Client: The target is benzil reductase ((S)-benzoin forming) from Paenibacillaceae, with this sequence: MSGSHFIITGTSKGIGEQLAYMLLEKGHIVHGIARGTPERLGTHSNYRHHKYNLNDTLGLEELMDHIFEEIDPDHADRICLINNASMLEPLKAIELCDATDIHMNVQISLIAPMILTSCFIKKTEKLSIRKKIINISSGSGAYPAPTMSVYCTAKAGINMFTQSVGAEQKNRKNPVEIIAVNPGMVDTEMQRLARGKNEQEFEMAKAFTHAFESGQLLSTEEIGAHLLHIIDKNFESGSIVNYDEI

The starting minibinder is: MTKAEQLIEMQIEIGEAVKENSESPIRKYLAQNVVDLSEKGRNETNPKEKERLAMQGMVALDAIMEAHYNGH

In silico complex, binder last:
Amino acid sequence: MSGSHFIITGTSKGIGEQLAYMLLEKGHIVHGIARGTPERLGTHSNYRHHKYNLNDTLGLEELMDHIFEEIDPDHADRICLINNASMLEPLKAIELCDATDIHMNVQISLIAPMILTSCFIKKTEKLSIRKKIINISSGSGAYPAPTMSVYCTAKAGINMFTQSVGAEQKNRKNPVEIIAVNPGMVDTEMQRLARGKNEQEFEMAKAFTHAFESGQLLSTEEIGAHLLHIIDKNFESGSIVNYDEI
Amino acid sequence: MTKAEQLIEMQIEIGEAVKENSESPIRKYLAQNVVDLSEKGRNETNPKEKERLAMQGMVALDAIMEAHYNGH
Repeated sequence: MSGSHFIITGTSKGIGEQLAYMLLEKGHIVHGIARGTPERLGTHSNYRHHKYNLNDTLGLEELMDHIFEEIDPDHADRICLINNASMLEPLKAIELCDATDIHMNVQISLIAPMILTSCFIKKTEKLSIRKKIINISSGSGAYPAPTMSVYCTAKAGINMFTQSVGAEQKNRKNPVEIIAVNPGMVDTEMQRLARGKNEQEFEMAKAFTHAFESGQLLSTEEIGAHLLHIIDKNFESGSIVNYDEI
Repeated sequence: MTKAEQLIEMQIEIGEAVKENSESPIRKYLAQNVVDLSEKGRNETNPKEKERLAMQGMVALDAIMEAHYNGH
């Protein structure tokens, strides 16, 4: 009856699939928004799949209406939106990028999270339960790189959006905690360089290099466990949270 | 070594390993970007510009990790 409800984009694979699975195993209810359903999610009785192409951002309000019809607000202890879906391409100098790819990236990686956030806040404004929005971001949102202008722009946009919406939530009767999370150790190394700290943590860089060379990269289980910890922790709304801050 | 120099050397090592061992065209492309930016940073004499080039290489590394986690 009472329970935590999670709305997660990009549950078909990767971090989104893994996080959804871990939340389901803890007895939570997960509403996945993705085109396909992985087998281990689809066989779980608490998983609710909503097949959707996030490039179609004008239909997202109706999608959220349907999702919230499945959530009983009188028996929900916590409702969380996790904007995880994103797109890497195009990865070229800007004059070589196809307009269609630019458009699709911004739709999926920036506009969809914005619209879902707008709907989430509107639908939950009267609820006094814990309400949280987590935007999966990257260190690329804080620093530009050649051939990655669209990707960096979308991540920077998510960071600024998170901060601005977070500022709006201050002094609300029923505020939403909205944060952006940089989930990888690479993002952590970027922040350490920017702060001028921590010679000892370059020992982790050697371990990272070895894992990469051996084909044993950081597992989605490790990233998923980190995100579970962040989900349960309290942050100031509008915060940008890095991997090593937990 | 400075932190920027340490980062540059790590980036070259990782980038070359990904180029050699990955079968993913996207990850190979990003790895070449990492190596190119980091080698430029290695040769840069201005400390502020060297740090900028090192940070650009890290952005490309971060994207490699996102590609990996999402099955690219």

Consultant: All structures and binding changes here are computational predictions, not experimental observations.

Client: Is binding to the target worse or better with V59Y in the binder?

Consultant: Far worse, by prediction. The binder's Val59, on helix 3, nestles among the target's Ser140, Tyr143, Ala145 and Met148. Tyrosine leaves no reliable bound arrangement, probably because its ring is too large for that space. The starting design remains the parent.

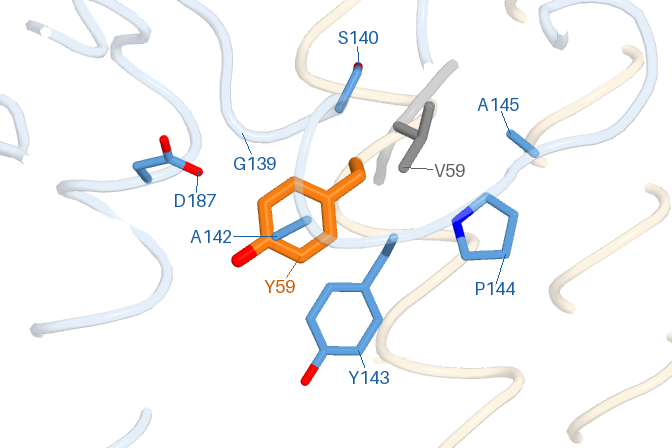
V59Y near the target's Ser140, Tyr143 and Ala145, with the old side chain gray, the new one orange and target residues blue. The close-ups each come from a single predicted structure, whose polar contacts are dashed; the text goes by what most predictions agree on, which may be fewer bonds.

Client: How does L7I+E66D change binding?

Consultant: It leaves predicted binding about as is, so neither mutation is kept. On helix 1, Ile7 meets the target's Leu193 more fully than leucine does. On helix 3, the shorter Asp66 retains glutamate's contact with the target's Leu88 and hydrogen bond to Tyr151, but loses the hydrogen bond to Ser86 and salt bridge to Lys155. Gain and loss may cancel, or both may be minor.

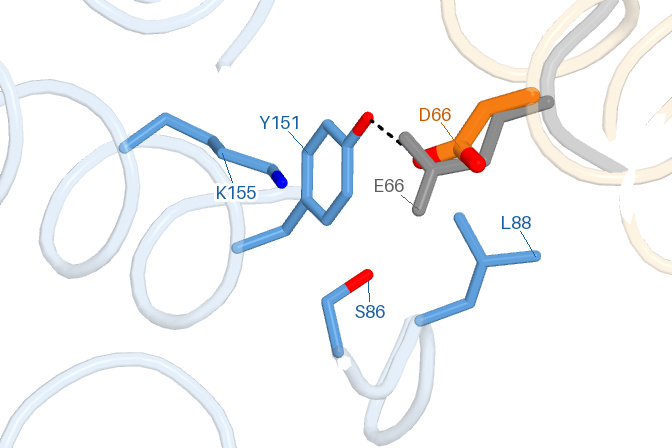
E66D with the target's Ser86, Leu88, Tyr151 and Lys155.

Client: Say what A60R does to the interaction.

Consultant: Nothing notable; the modelled interaction holds, and the parent stays. Ala60 only grazes the target's Met148, whereas arginine lies against it and hydrogen-bonds to Thr147 and the Pro146 backbone. However, the binder's Asn33 and Leu37 lose their hold on that same loop, which may offset the gain.

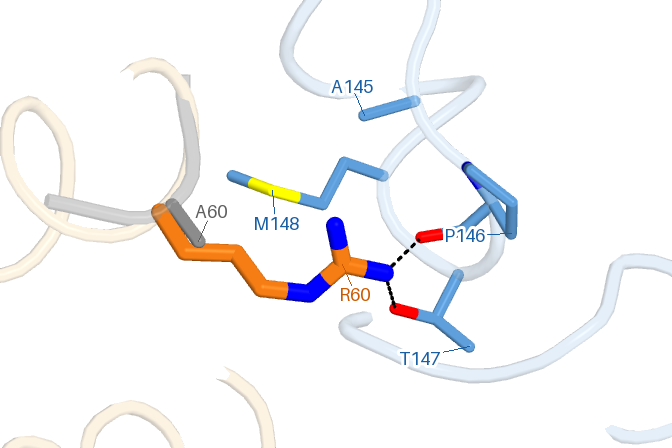
A60R beside the target's Pro146, Thr147 and Met148.

Client: Is I64F+A67E harmful or helpful to the complex?

Consultant: Very harmful, the prediction says, and the pair is dropped. In the parent, Ile64 touches the target's Phe212 and Ala67 skims its Leu88. The variant cannot be placed with confidence. Crowding by either larger side chain, or the added charge, could be responsible.

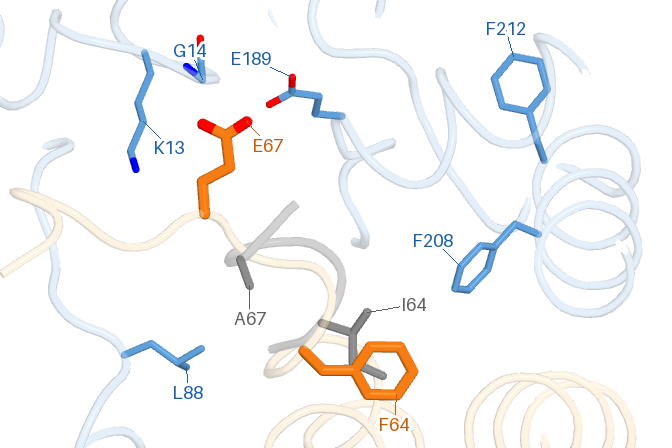
I64F+A67E near the target's Leu88, Phe208 and Phe212.

Client: Is binding worse or better with A63F?

Consultant: Predicted binding is far worse, so alanine stays. Its methyl group rests against the target's Tyr151, and phenylalanine yields no dependable complex. There is probably no room for a ring.

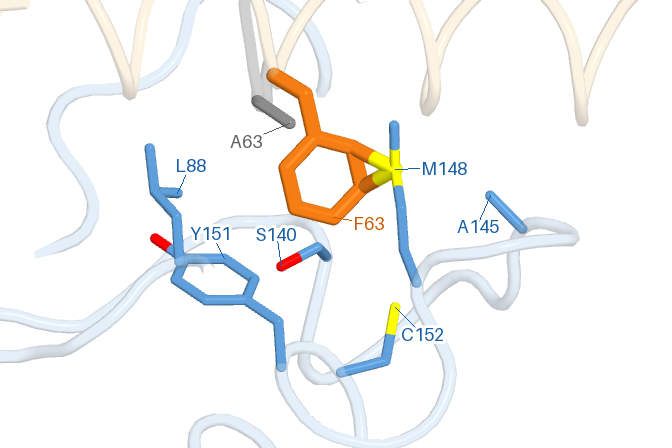
A63F among the target's Leu88, Met148 and Tyr151.

Client: Explain briefly how D62N changes binding.

Consultant: Computed binding is essentially unchanged, and the mutation is set aside. Asp62, on helix 3, hydrogen-bonds to the target's Ser138 and Gly139 backbone but lies near the like-charged Asp187. Neutral asparagine bonds to Ser138, Ser140 and Asp187 itself. Removing the apparent repulsion brings no net benefit, so this charge seems to matter little.

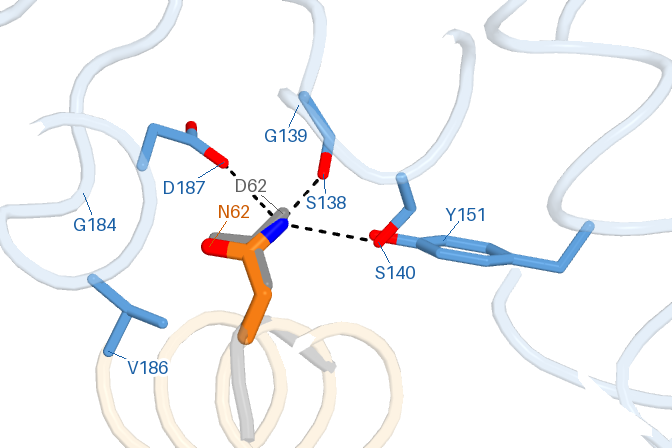
D62N with the target's Ser138, Ser140 and Asp187.

Client: What does A63S do to the interaction?

Consultant: It loosens the predicted interaction, though less than phenylalanine does, and is not kept. Alanine's contact with the target's Tyr151 again gives way to an uncertain placement. Serine is small, so its hydroxyl may be the trouble: this spot seems to need something both small and nonpolar.

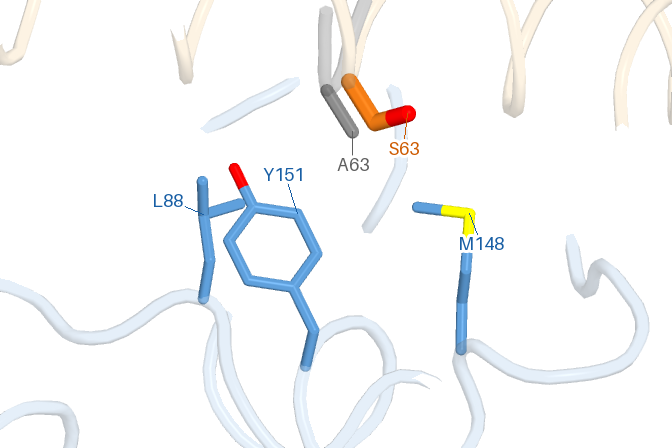
A63S near the target's Leu88, Met148 and Tyr151.

Client: Is V59D harmful or helpful?

Consultant: Severely harmful in the model, with no trustworthy bound structure, so valine stays. Aspartate is close to valine in size but would likely bury a charge beside the target's Tyr143 and Ala145. Together with the tyrosine result, this suggests a need for a compact hydrophobic side chain.

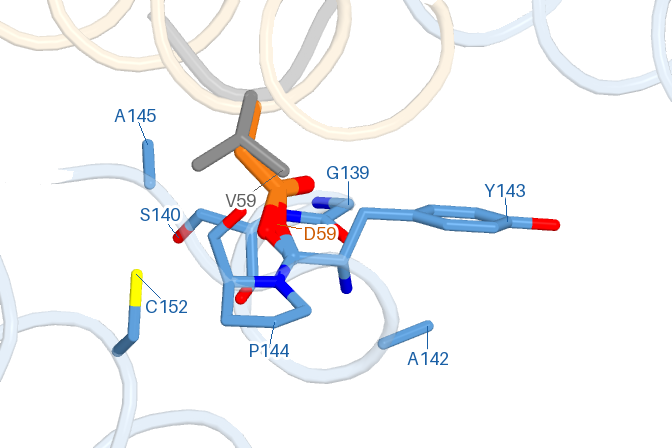
V59D beside the target's Ser140, Tyr143 and Ala145.

Client: Does V34M make binding worse or better?

Consultant: Better, as predicted, and this variant becomes the parent. Neither valine nor methionine at this helix 2 position consistently touches the target. Elsewhere, the binder's Ile26 gains contact with the target's Glu89, while the binder's Lys3 and Ala17 lose theirs. Methionine may adjust how the helices sit, but the contacts don't explain the gain.

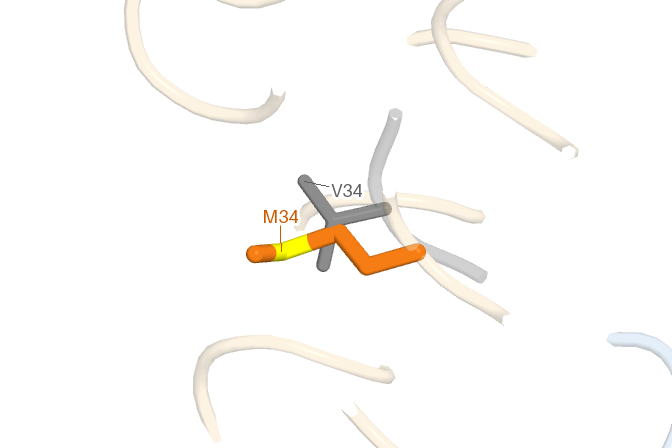
V34M, with no target residue close enough to draw.

Client: How does E51D+A67K change binding?

Consultant: It sharply erodes predicted binding and is discarded. The parent's Glu51 leans on the target's Leu193, and its Ala67 brushes the target's Leu88; the variant has no convincing placement. Both variants that put a long, charged residue at 67 fare badly, but each carries another mutation, so that position is only a suspect.

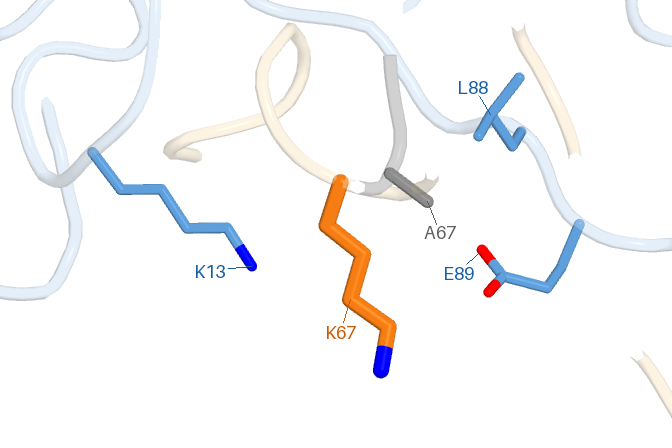
A67K near the target's Lys13, Leu88 and Glu89.

Client: Say what A17G+H68Q does to the interaction.

Consultant: The computed interaction holds about level, and the parent is unchanged. Position 17, on helix 1, has no lasting target contact with either residue here. Position 68 swaps a faint touch on the target's Leu217 for one on Phe212, so little seems at stake.

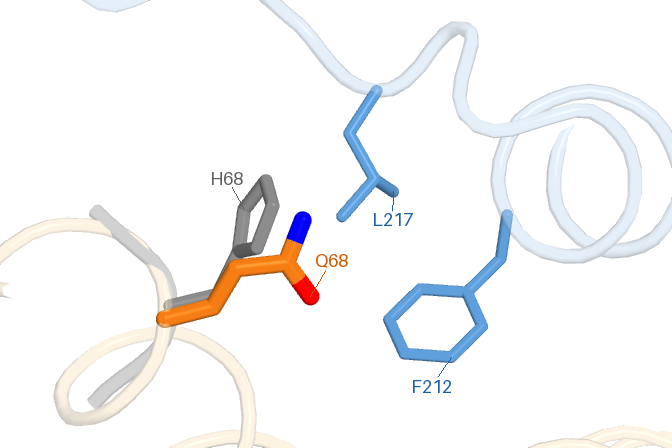
H68Q with the target's Phe212 and Leu217.

Client: Is V18I+L30Q harmful or helpful?

Consultant: Harmful, by prediction, so neither carries forward. Ile18 still meets the target's Phe212, and Gln30 still meets its Leu91. A polar amide is plausibly a poorer partner for Leu91 than leucine is, though the bulkier Ile18 could also contribute.

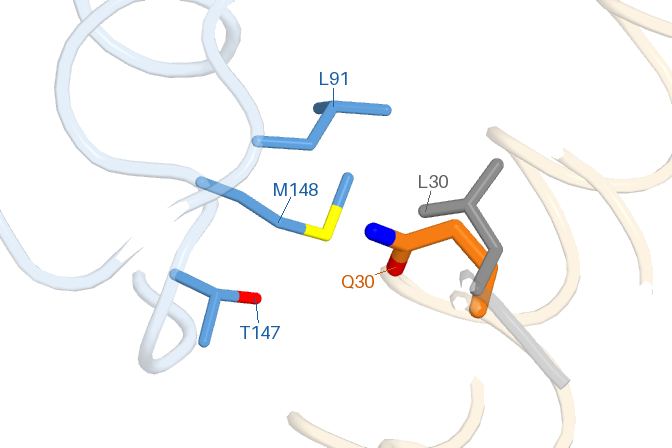
L30Q beside the target's Leu91, Thr147 and Met148.

Client: Is binding worse or better with N33L?

Consultant: Modelled binding is better, and N33L joins V34M in the parent. Asn33, on helix 2, hydrogen-bonds to the target's Thr147; leucine instead settles against Met148, while the binder's Tyr29 takes up a bond to Thr147. The binder's Glu66 loses contact with the target's Leu88, but gaining hydrophobic contact while Thr147 keeps a partner probably outweighs that.

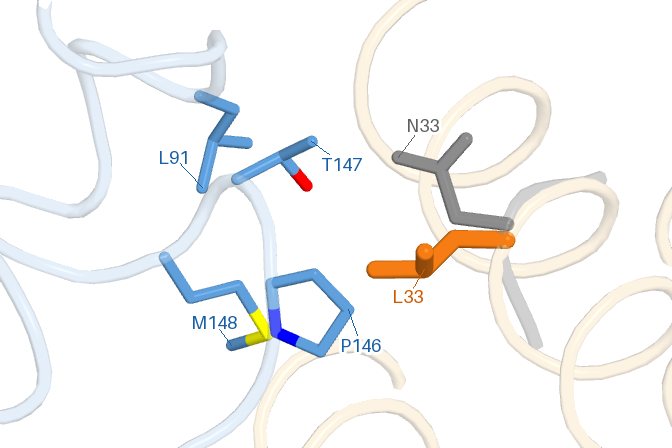
N33L with the target's Thr147 and Met148.

Client: Explain how H68Y changes binding.

Consultant: It leaves expected binding much as it is and is not adopted. Tyrosine reaches the target's Leu217, where this parent's histidine makes no persistent contact. Like the glutamine variant, it suggests a tolerant position with little to offer.

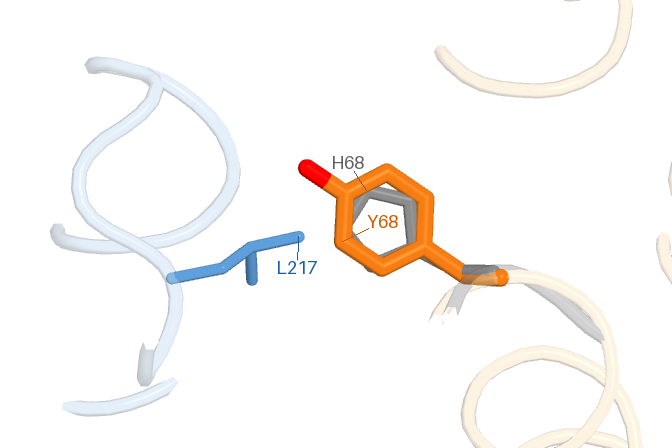
H68Y next to the target's Leu217.

Client: What does N21H+R27Q do to the interaction?

Consultant: It tightens the predicted interaction, and both mutations enter the parent. Neither original residue steadily engages the target. His21, on helix 1, now lies against the target's Phe212 and Glu213, while Gln27, on helix 2, just reaches Phe212. The binder's Ala17 also gains contact with the target's Thr209. The histidine ring is an appealing explanation, but neither mutation is assessed alone.

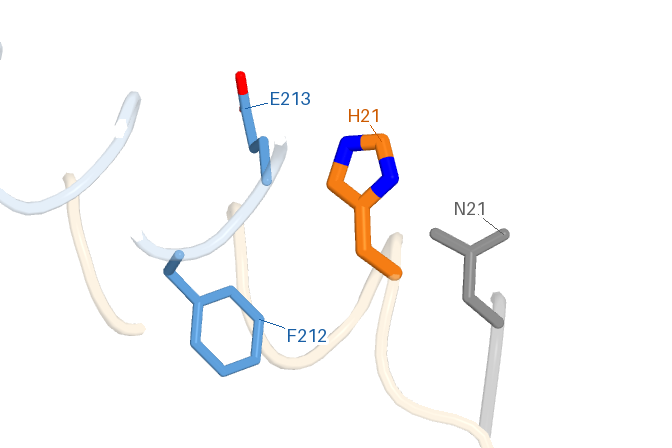
N21H against the target's Phe212 and Glu213.

Client: Is A17K+E66K harmful or helpful?

Consultant: Strongly harmful in the prediction, and the pair is dropped. The binder shifts: Lys17 trades alanine's contact with the target's Thr209 for Ala207 and a salt bridge to Glu203. Lys66 keeps a hydrogen bond to the target's Tyr151 but loses Ser86 and Leu88, and the binder's His21, Leu30 and Met65 also lose contacts. Reversing a charge near the target's Lys155 is a plausible cause, though Lys17 may share the blame.

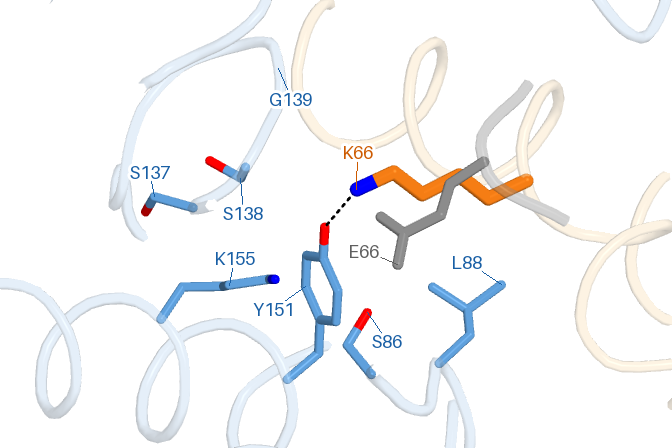
E66K with the target's Ser86, Leu88, Tyr151 and Lys155.

Client: Which design is best overall?

Consultant: The one carrying N21H+R27Q+N33L+V34M, predicted to bind far better than the start, with a confidently modelled interface: MTKAEQLIEMQIEIGEAVKEHSESPIQKYLAQLMVDLSEKGRNETNPKEKERLAMQGMVALDAIMEAHYNGH

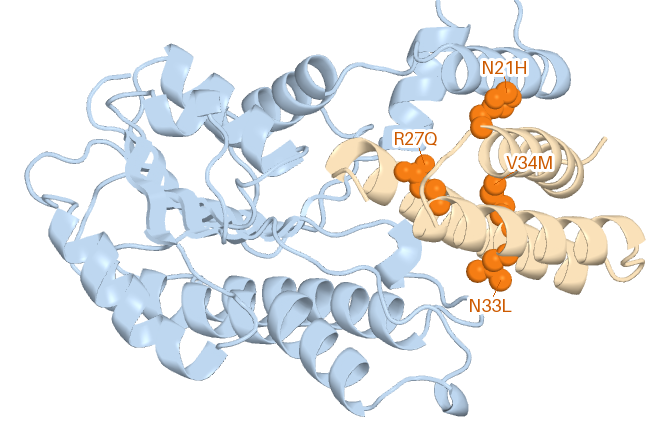
The final complex, with the target pale blue, the binder pale orange and side chains that differ from the start as orange spheres.

Client: What does this target want from a binder?

Consultant: The predictions favor a close fit along the binder's helix 3: compact, hydrophobic Val59 by the target's Tyr143 and Ala145, tiny nonpolar Ala63 facing its Tyr151, and an acidic residue at 66 hydrogen-bonding to that tyrosine. The binder's Met65 and Tyr69 add contact with the target's Val186 and Leu218, respectively.

On helix 2, they favor leucine at 33, and probably 30, against the target's Met148 and Leu91, plus methionine at 34 for unclear reasons. On helix 1, Val18 and His21 cover the target's Phe212, with His21 supported only alongside Gln27.

They disfavor bulk or charge at the binder's 59, bulk or polarity at 63 and, less certainly, long charged residues at 67 and lysine at 66. New contacts at 60, 62 or 68 bring no predicted gain.